# A Helical Minibinder Against a Nuclear Transport Factor 2 Family Protein

The starting design was a 65-residue minibinder that laid two helices and their connecting loop against a nuclear transport factor 2 family protein from *Burkholderia cenocepacia*.

Target sequence: MDVGVMDKIEIHELCARSYLSVDHGDAWGFARKFTEDGVFIFQQKEYAGPEEICKFLEKYVVYERGYDDRHLITNHIVEPHLVGARSRFHVAKVNSSGDYTNIMVASAECLIRKNHDGWYFVRFKLI

Starting binder sequence: MSEAERRFEEALRRLERELDRAARNYRRALELKAEGRSYLSPPEITELYVKKLGKIFDEFEEAIQ

All structures, and the effect of every edit on the interface, were computed rather than measured.

In the binder's loop, Tyr39 rested against target Trp28, Cys54 and Lys55, and Leu40 against target Glu58 and Lys59. Both made backbone hydrogen bonds to target Glu58, which was also bonded to binder Ser38. In the first helix, binder Asn25, Arg28 and Leu32 gathered around target Tyr67, while binder Arg17 and Arg24 formed salt bridges with target Asp99 and Asp68. In the second helix, binder Leu48 met target Lys59 and Val62, and binder Lys51 and Lys52 leaned on target Tyr63.

## Tyr39Glu

Upon the Tyr39Glu edit, the complex was predicted to form less readily. The loop tyrosine had covered target Trp28, Cys54 and Lys55, whereas the glutamate variant could not be placed reliably. A carboxylate is costly to strip of water and was probably a poor substitute for a ring on this patch. The starting design remained the baseline.

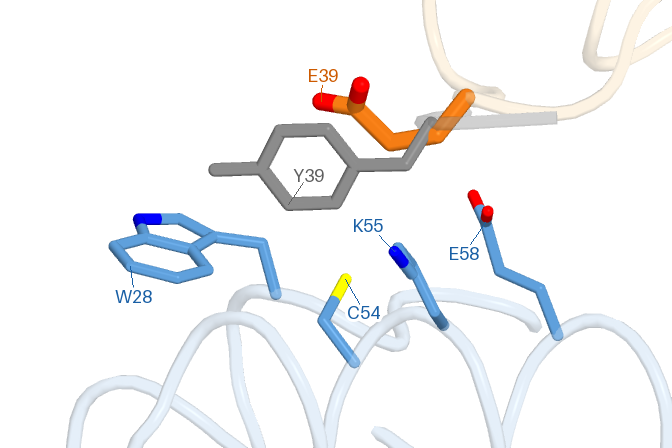
Tyr39Glu is shown with the old side chain in gray, the new one in orange, and target Trp28, Cys54, Lys55 and Glu58 in blue. Dashes in these pictures mark polar contacts in a single prediction; the text goes by what most predictions agree on, which may be fewer bonds.

## Leu40Gly

What Leu40Gly did to predicted binding was reduce it sharply. The leucine had lain along target Glu58 and Lys59, and without it no dependable arrangement emerged. Glycine removes the side chain and frees the backbone, so it may have cost both the packing and the loop geometry that bonded to target Glu58. Leucine stayed.

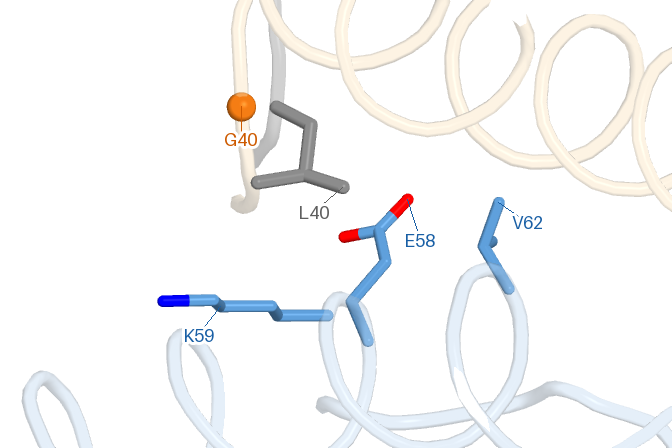
Leu40Gly is shown with target Glu58, Lys59 and Val62.

## Leu32Ala

Grafting Leu32Ala onto the baseline loosened its modelled grip. This first-helix leucine had touched target Gly25 and Tyr67, but the variant's placement was uncertain. A lone methyl group was presumably too short to cover those target loops, and the edit was dropped.

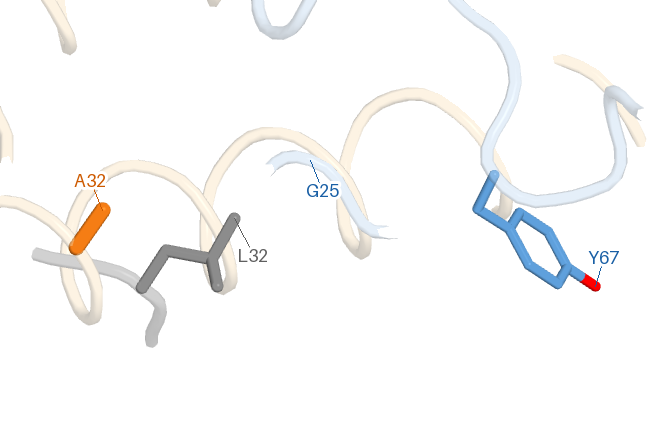
Leu32Ala appears with target Gly25 and Tyr67.

## Ser38Lys

With Ser38Lys, the complex was predicted to form about as readily as before. The loop serine's hydrogen bond to target Glu58 gave way to one from the backbone, and the lysine reached target Trp28. Binder Tyr39 gained packing against target Glu58, while binder Ala29 replaced Asn25 against target Tyr67. These exchanges apparently balanced, and the baseline stood.

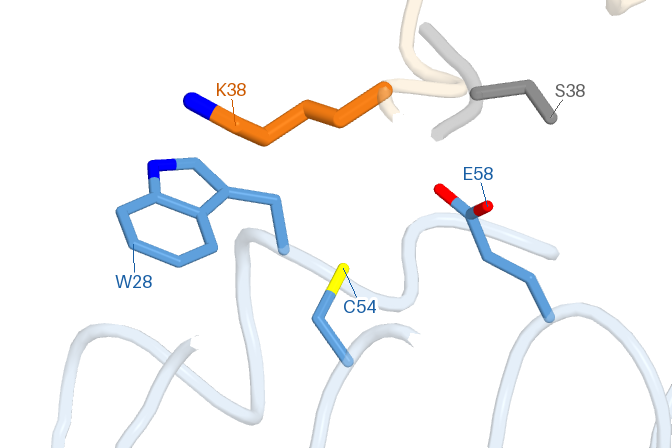
Ser38Lys is drawn with target Trp28, Cys54 and Glu58.

## Asn25Tyr and Leu40Tyr

The effect of Asn25Tyr with Leu40Tyr was to reduce predicted binding. Binder Asn25 had fitted against target Gly66 and Tyr67, and binder Leu40 against target Glu58 and Lys59. The variant had no well-defined position on the target. Either added ring could have crowded its site, and neither was kept.

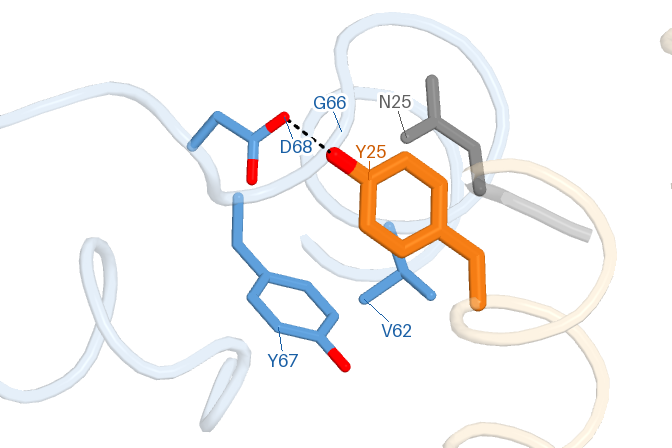
Asn25Tyr is shown with target Val62, Gly66, Tyr67 and Asp68.

## Leu32Tyr and Tyr39Phe

Grafting Leu32Tyr and Tyr39Phe onto the baseline improved its predicted grip. Binder Tyr32 kept the contact with target Gly25, exchanged Tyr67 for Asp26, and hydrogen-bonded to the backbone of target His24. Binder Phe39 preserved the earlier ring's contacts and added target Glu51. Nearby, binder Arg37 settled on target Trp28 and binder Leu40 on target Lys55, although binder Arg24 lost its salt bridge.

A broad ring at binder position 32 may suit the surface that a glycine leaves open, and the hydroxyl at 39 appeared dispensable. Neither edit could be credited alone, and both entered the baseline.

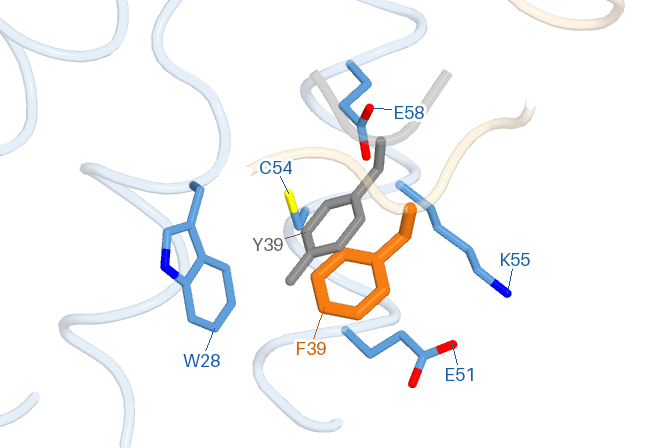
Tyr39Phe appears with target Trp28, Glu51, Cys54, Lys55 and Glu58.

## Tyr32Ala and Arg37Lys

After Tyr32Ala and Arg37Lys, the modelled complex formed less readily. Alanine gave up the tyrosine's hold on target His24, Gly25 and Asp26. In the loop, binder Arg37 had paired with target Asp26 and lain on Trp28, despite the like charge of target Arg32 nearby, whereas lysine only grazed the surface. The second helix also lost packing with target Val62 and a hydrogen bond to target Tyr63. Both edits plausibly contributed, and both were discarded.

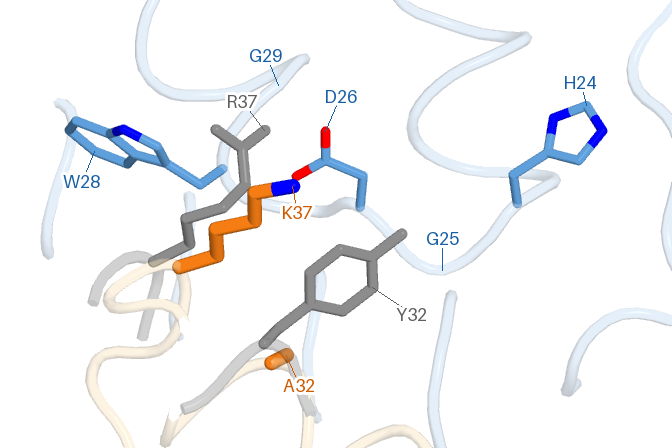
Arg37Lys and Tyr32Ala are drawn with target His24, Gly25, Asp26, Trp28 and Gly29.

## Leu40Tyr and Lys52Val

What Leu40Tyr and Lys52Val did to computed binding was reduce it greatly. Binder Leu40 had nestled among target Lys55, Glu58 and Lys59, while binder Lys52 had touched target Tyr63 and bonded to its backbone. The new contacts could not be established. Tyrosine at position 40 had now featured in two setbacks, hinting at excess bulk, though it was never tested alone. The baseline was unchanged.

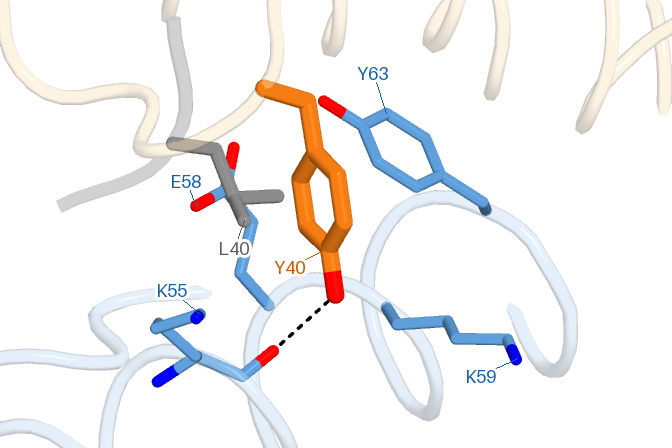
Leu40Tyr is shown with target Lys55, Glu58, Lys59 and Tyr63.

## Arg28Leu

Adding Arg28Leu to the baseline tightened its predicted grip. By this stage the first-helix arginine only brushed target His24 and Gly25, and leucine made similarly faint contact with these and target Arg65. Binder Leu40 regained its backbone hydrogen bond to target Glu58, but the contacts at the edited site did not explain the gain. The edit was carried forward.

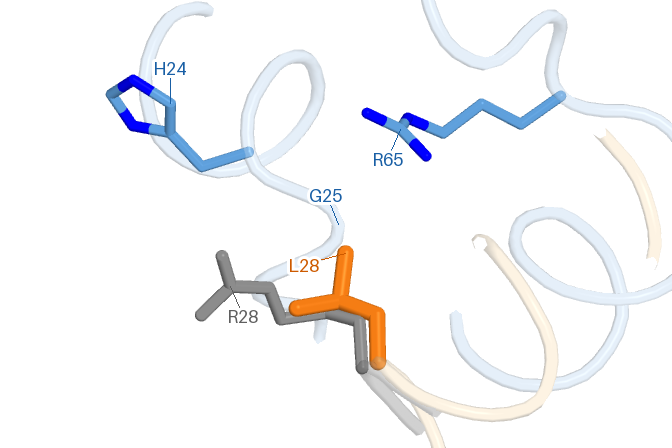
Arg28Leu appears with target His24, Gly25 and Arg65.

## Asn25Asp

Upon the Asn25Asp edit, the complex was expected to form less readily. In this baseline the asparagine had hydrogen-bonded to both the backbone and the side chain of target Arg65, whereas aspartate formed a salt bridge with it. Binder Arg24 left target Tyr67 and binder Tyr32 lost its bond to target His24, although binder Lys55 gained one to the backbone of target Tyr63. An amide can donate a hydrogen bond to a backbone carbonyl and a carboxylate cannot, which may explain why the charge pair fell short. Asparagine was retained.

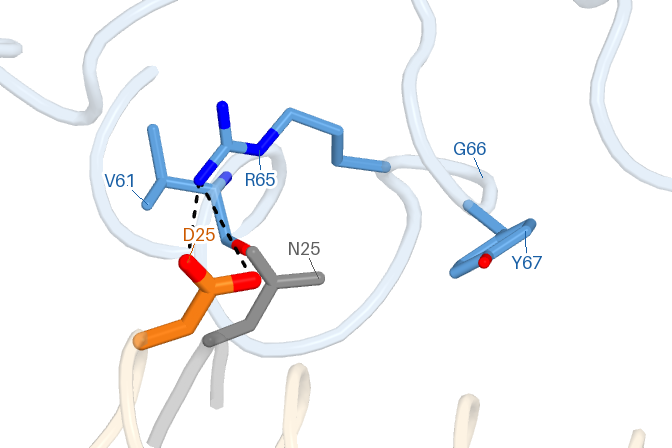
Asn25Asp is drawn with target Val61, Arg65, Gly66 and Tyr67.

## Tyr32Met and Ser38Asn

The effect of Tyr32Met with Ser38Asn was a large fall in predicted binding. Methionine still covered target Gly25 and Asp26 but lacked the bond to His24. Asparagine traded the serine's bond to target Glu58 for bonds to the backbone of target Gly25, Ala27 and Trp28, and lay against Ala27 and Glu58. Binder Arg21 reached target Gly66, but binder Arg37 came off target Trp28 and binder Leu40 off target Lys59. The new bonds may have drawn the loop out of position, although the two edits could not be separated. Neither was adopted.

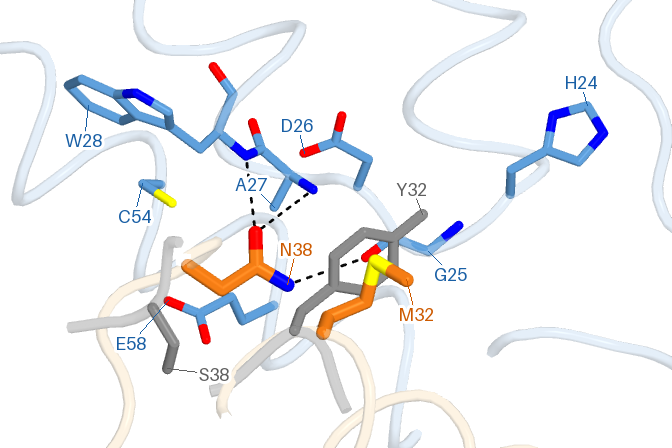
Ser38Asn and Tyr32Met are shown with target His24, Gly25, Asp26, Ala27, Trp28, Cys54 and Glu58.

## Leu40Phe

Grafting Leu40Phe onto the baseline greatly loosened its modelled grip. Leucine had fitted against target Lys55, Glu58 and Lys59, while the phenylalanine variant found no reliable seat. Since both are hydrophobic, size or shape was the likely cause, consistent with the tyrosine variants. Leucine stayed.

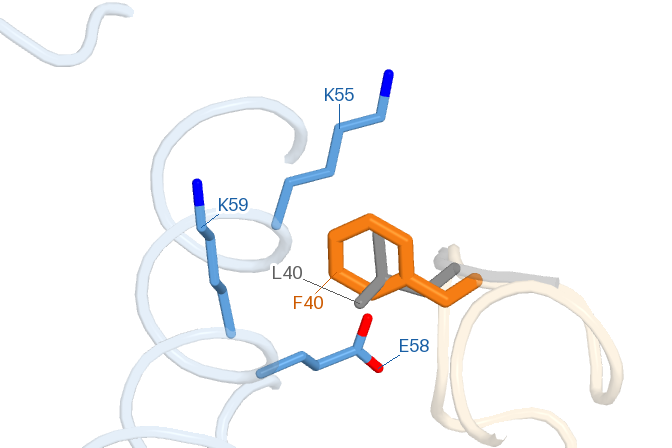
Leu40Phe appears with target Lys55, Glu58 and Lys59.

## Ser38Ala

With Ser38Ala, the complex was predicted to form more readily. Serine had hydrogen-bonded to target Glu58 and alanine scarcely reached it, so the contacts offered no explanation. The hydroxyl's bond may have been worth little, as the lysine variant had also suggested. Alanine joined the baseline.

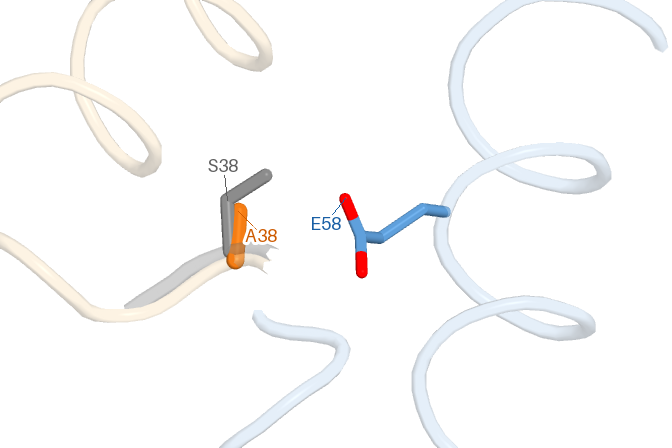
Ser38Ala is drawn with target Glu58.

## Tyr32Gln

What Tyr32Gln did to predicted binding was reduce it. The ring's packing against target Gly25 and Asp26 gave way to a hydrogen bond with the Gly25 backbone, and binder Arg17 lost touch with target Gly98. Covering this target loop seemed to matter more than bonding to it, and tyrosine was kept.

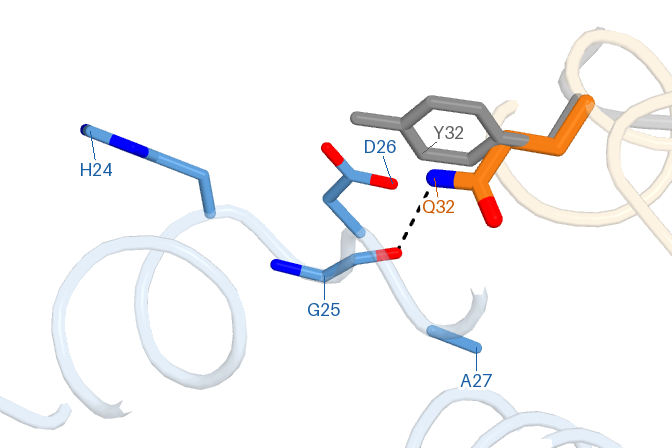
Tyr32Gln is shown with target His24, Gly25, Asp26 and Ala27.

## Tyr32Arg and Phe39His

Introducing Tyr32Arg and Phe39His severely weakened the baseline's predicted grip. Binder Tyr32 had covered target Gly25 and Asp26, and binder Phe39 the patch around target Trp28 and Cys54. The variant's placement was too uncertain to interpret. Both edits put more polar groups at packing sites, so either might have been responsible, and both were set aside.

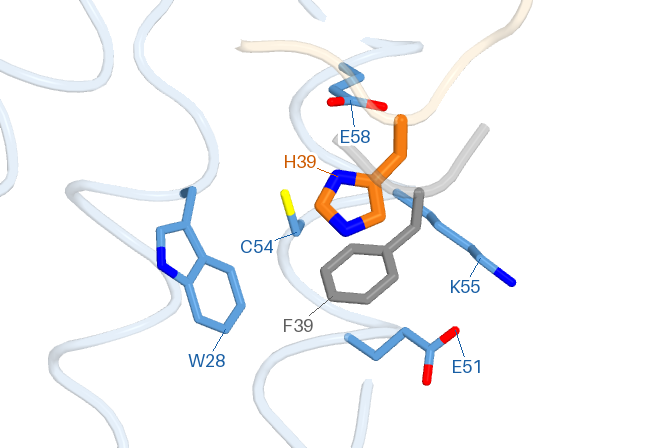
Phe39His appears with target Trp28, Glu51, Cys54, Lys55 and Glu58.

## Tyr32Phe and Lys55Arg

After Tyr32Phe and Lys55Arg, the modelled complex formed about as readily as before. Phenylalanine covered target Gly25 and Asp26 as tyrosine had. In the second helix, binder Arg55 kept the lysine's contact with target Tyr63 and added a salt bridge to target Glu64. The hydroxyl and the bridge may each have mattered little, or their effects may have cancelled. The baseline stood.

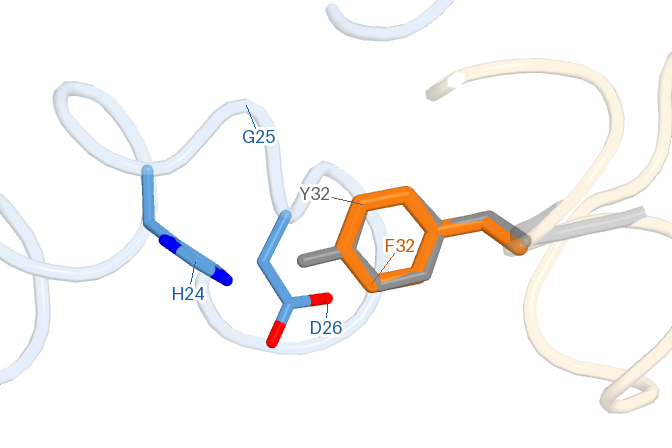
Tyr32Phe is drawn with target His24, Gly25 and Asp26.

## The resulting design

The best design carried Arg28Leu, Leu32Tyr, Ser38Ala and Tyr39Phe. It was predicted to bind far better than the start, with a confidently modelled interface.

Final binder sequence: MSEAERRFEEALRRLERELDRAARNYRLALEYKAEGRAFLSPPEITELYVKKLGKIFDEFEEAIQ

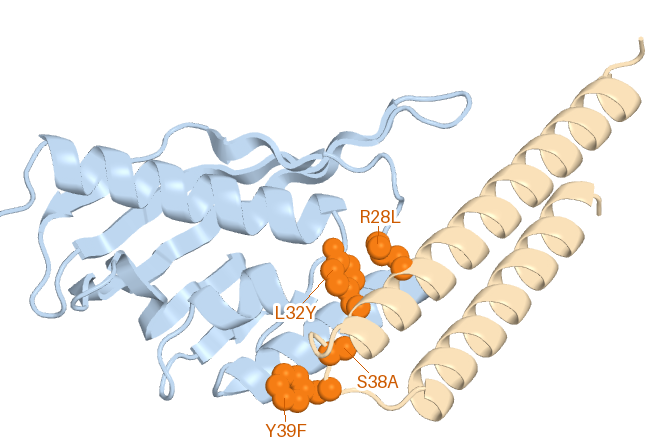
The final complex is shown with the target in pale blue, the binder in pale orange, and side chains that differ from the start as orange spheres.

## What the target wanted

The predictions favored an interface carried by the binder's loop and the adjoining part of its first helix. They preferred phenylalanine or tyrosine at binder position 39, against target Trp28 and Cys54, and leucine at 40, along target Lys55, Glu58 and Lys59, with both backbones bonded to Glu58. At binder position 32 they favored an aromatic ring over target Gly25 and Asp26, and at 25 a neutral amide facing target Arg65.

Leucine at binder position 28 and alanine at 38 were also preferred, despite little direct contact. Binder Arg37 beside target Asp26 and Trp28, and the second-helix lysines around target Tyr63, completed the modelled interface, though none was tested alone.

The predictions argued against glycine or aromatic rings at binder position 40, glutamate at 39, alanine or glutamine at 32, and aspartate at 25. Asparagine at 38, histidine at 39, and methionine or arginine at 32 were suspect only from paired edits. Overall, they favored well-fitted packing over new hydrogen bonds or salt bridges gained at its expense.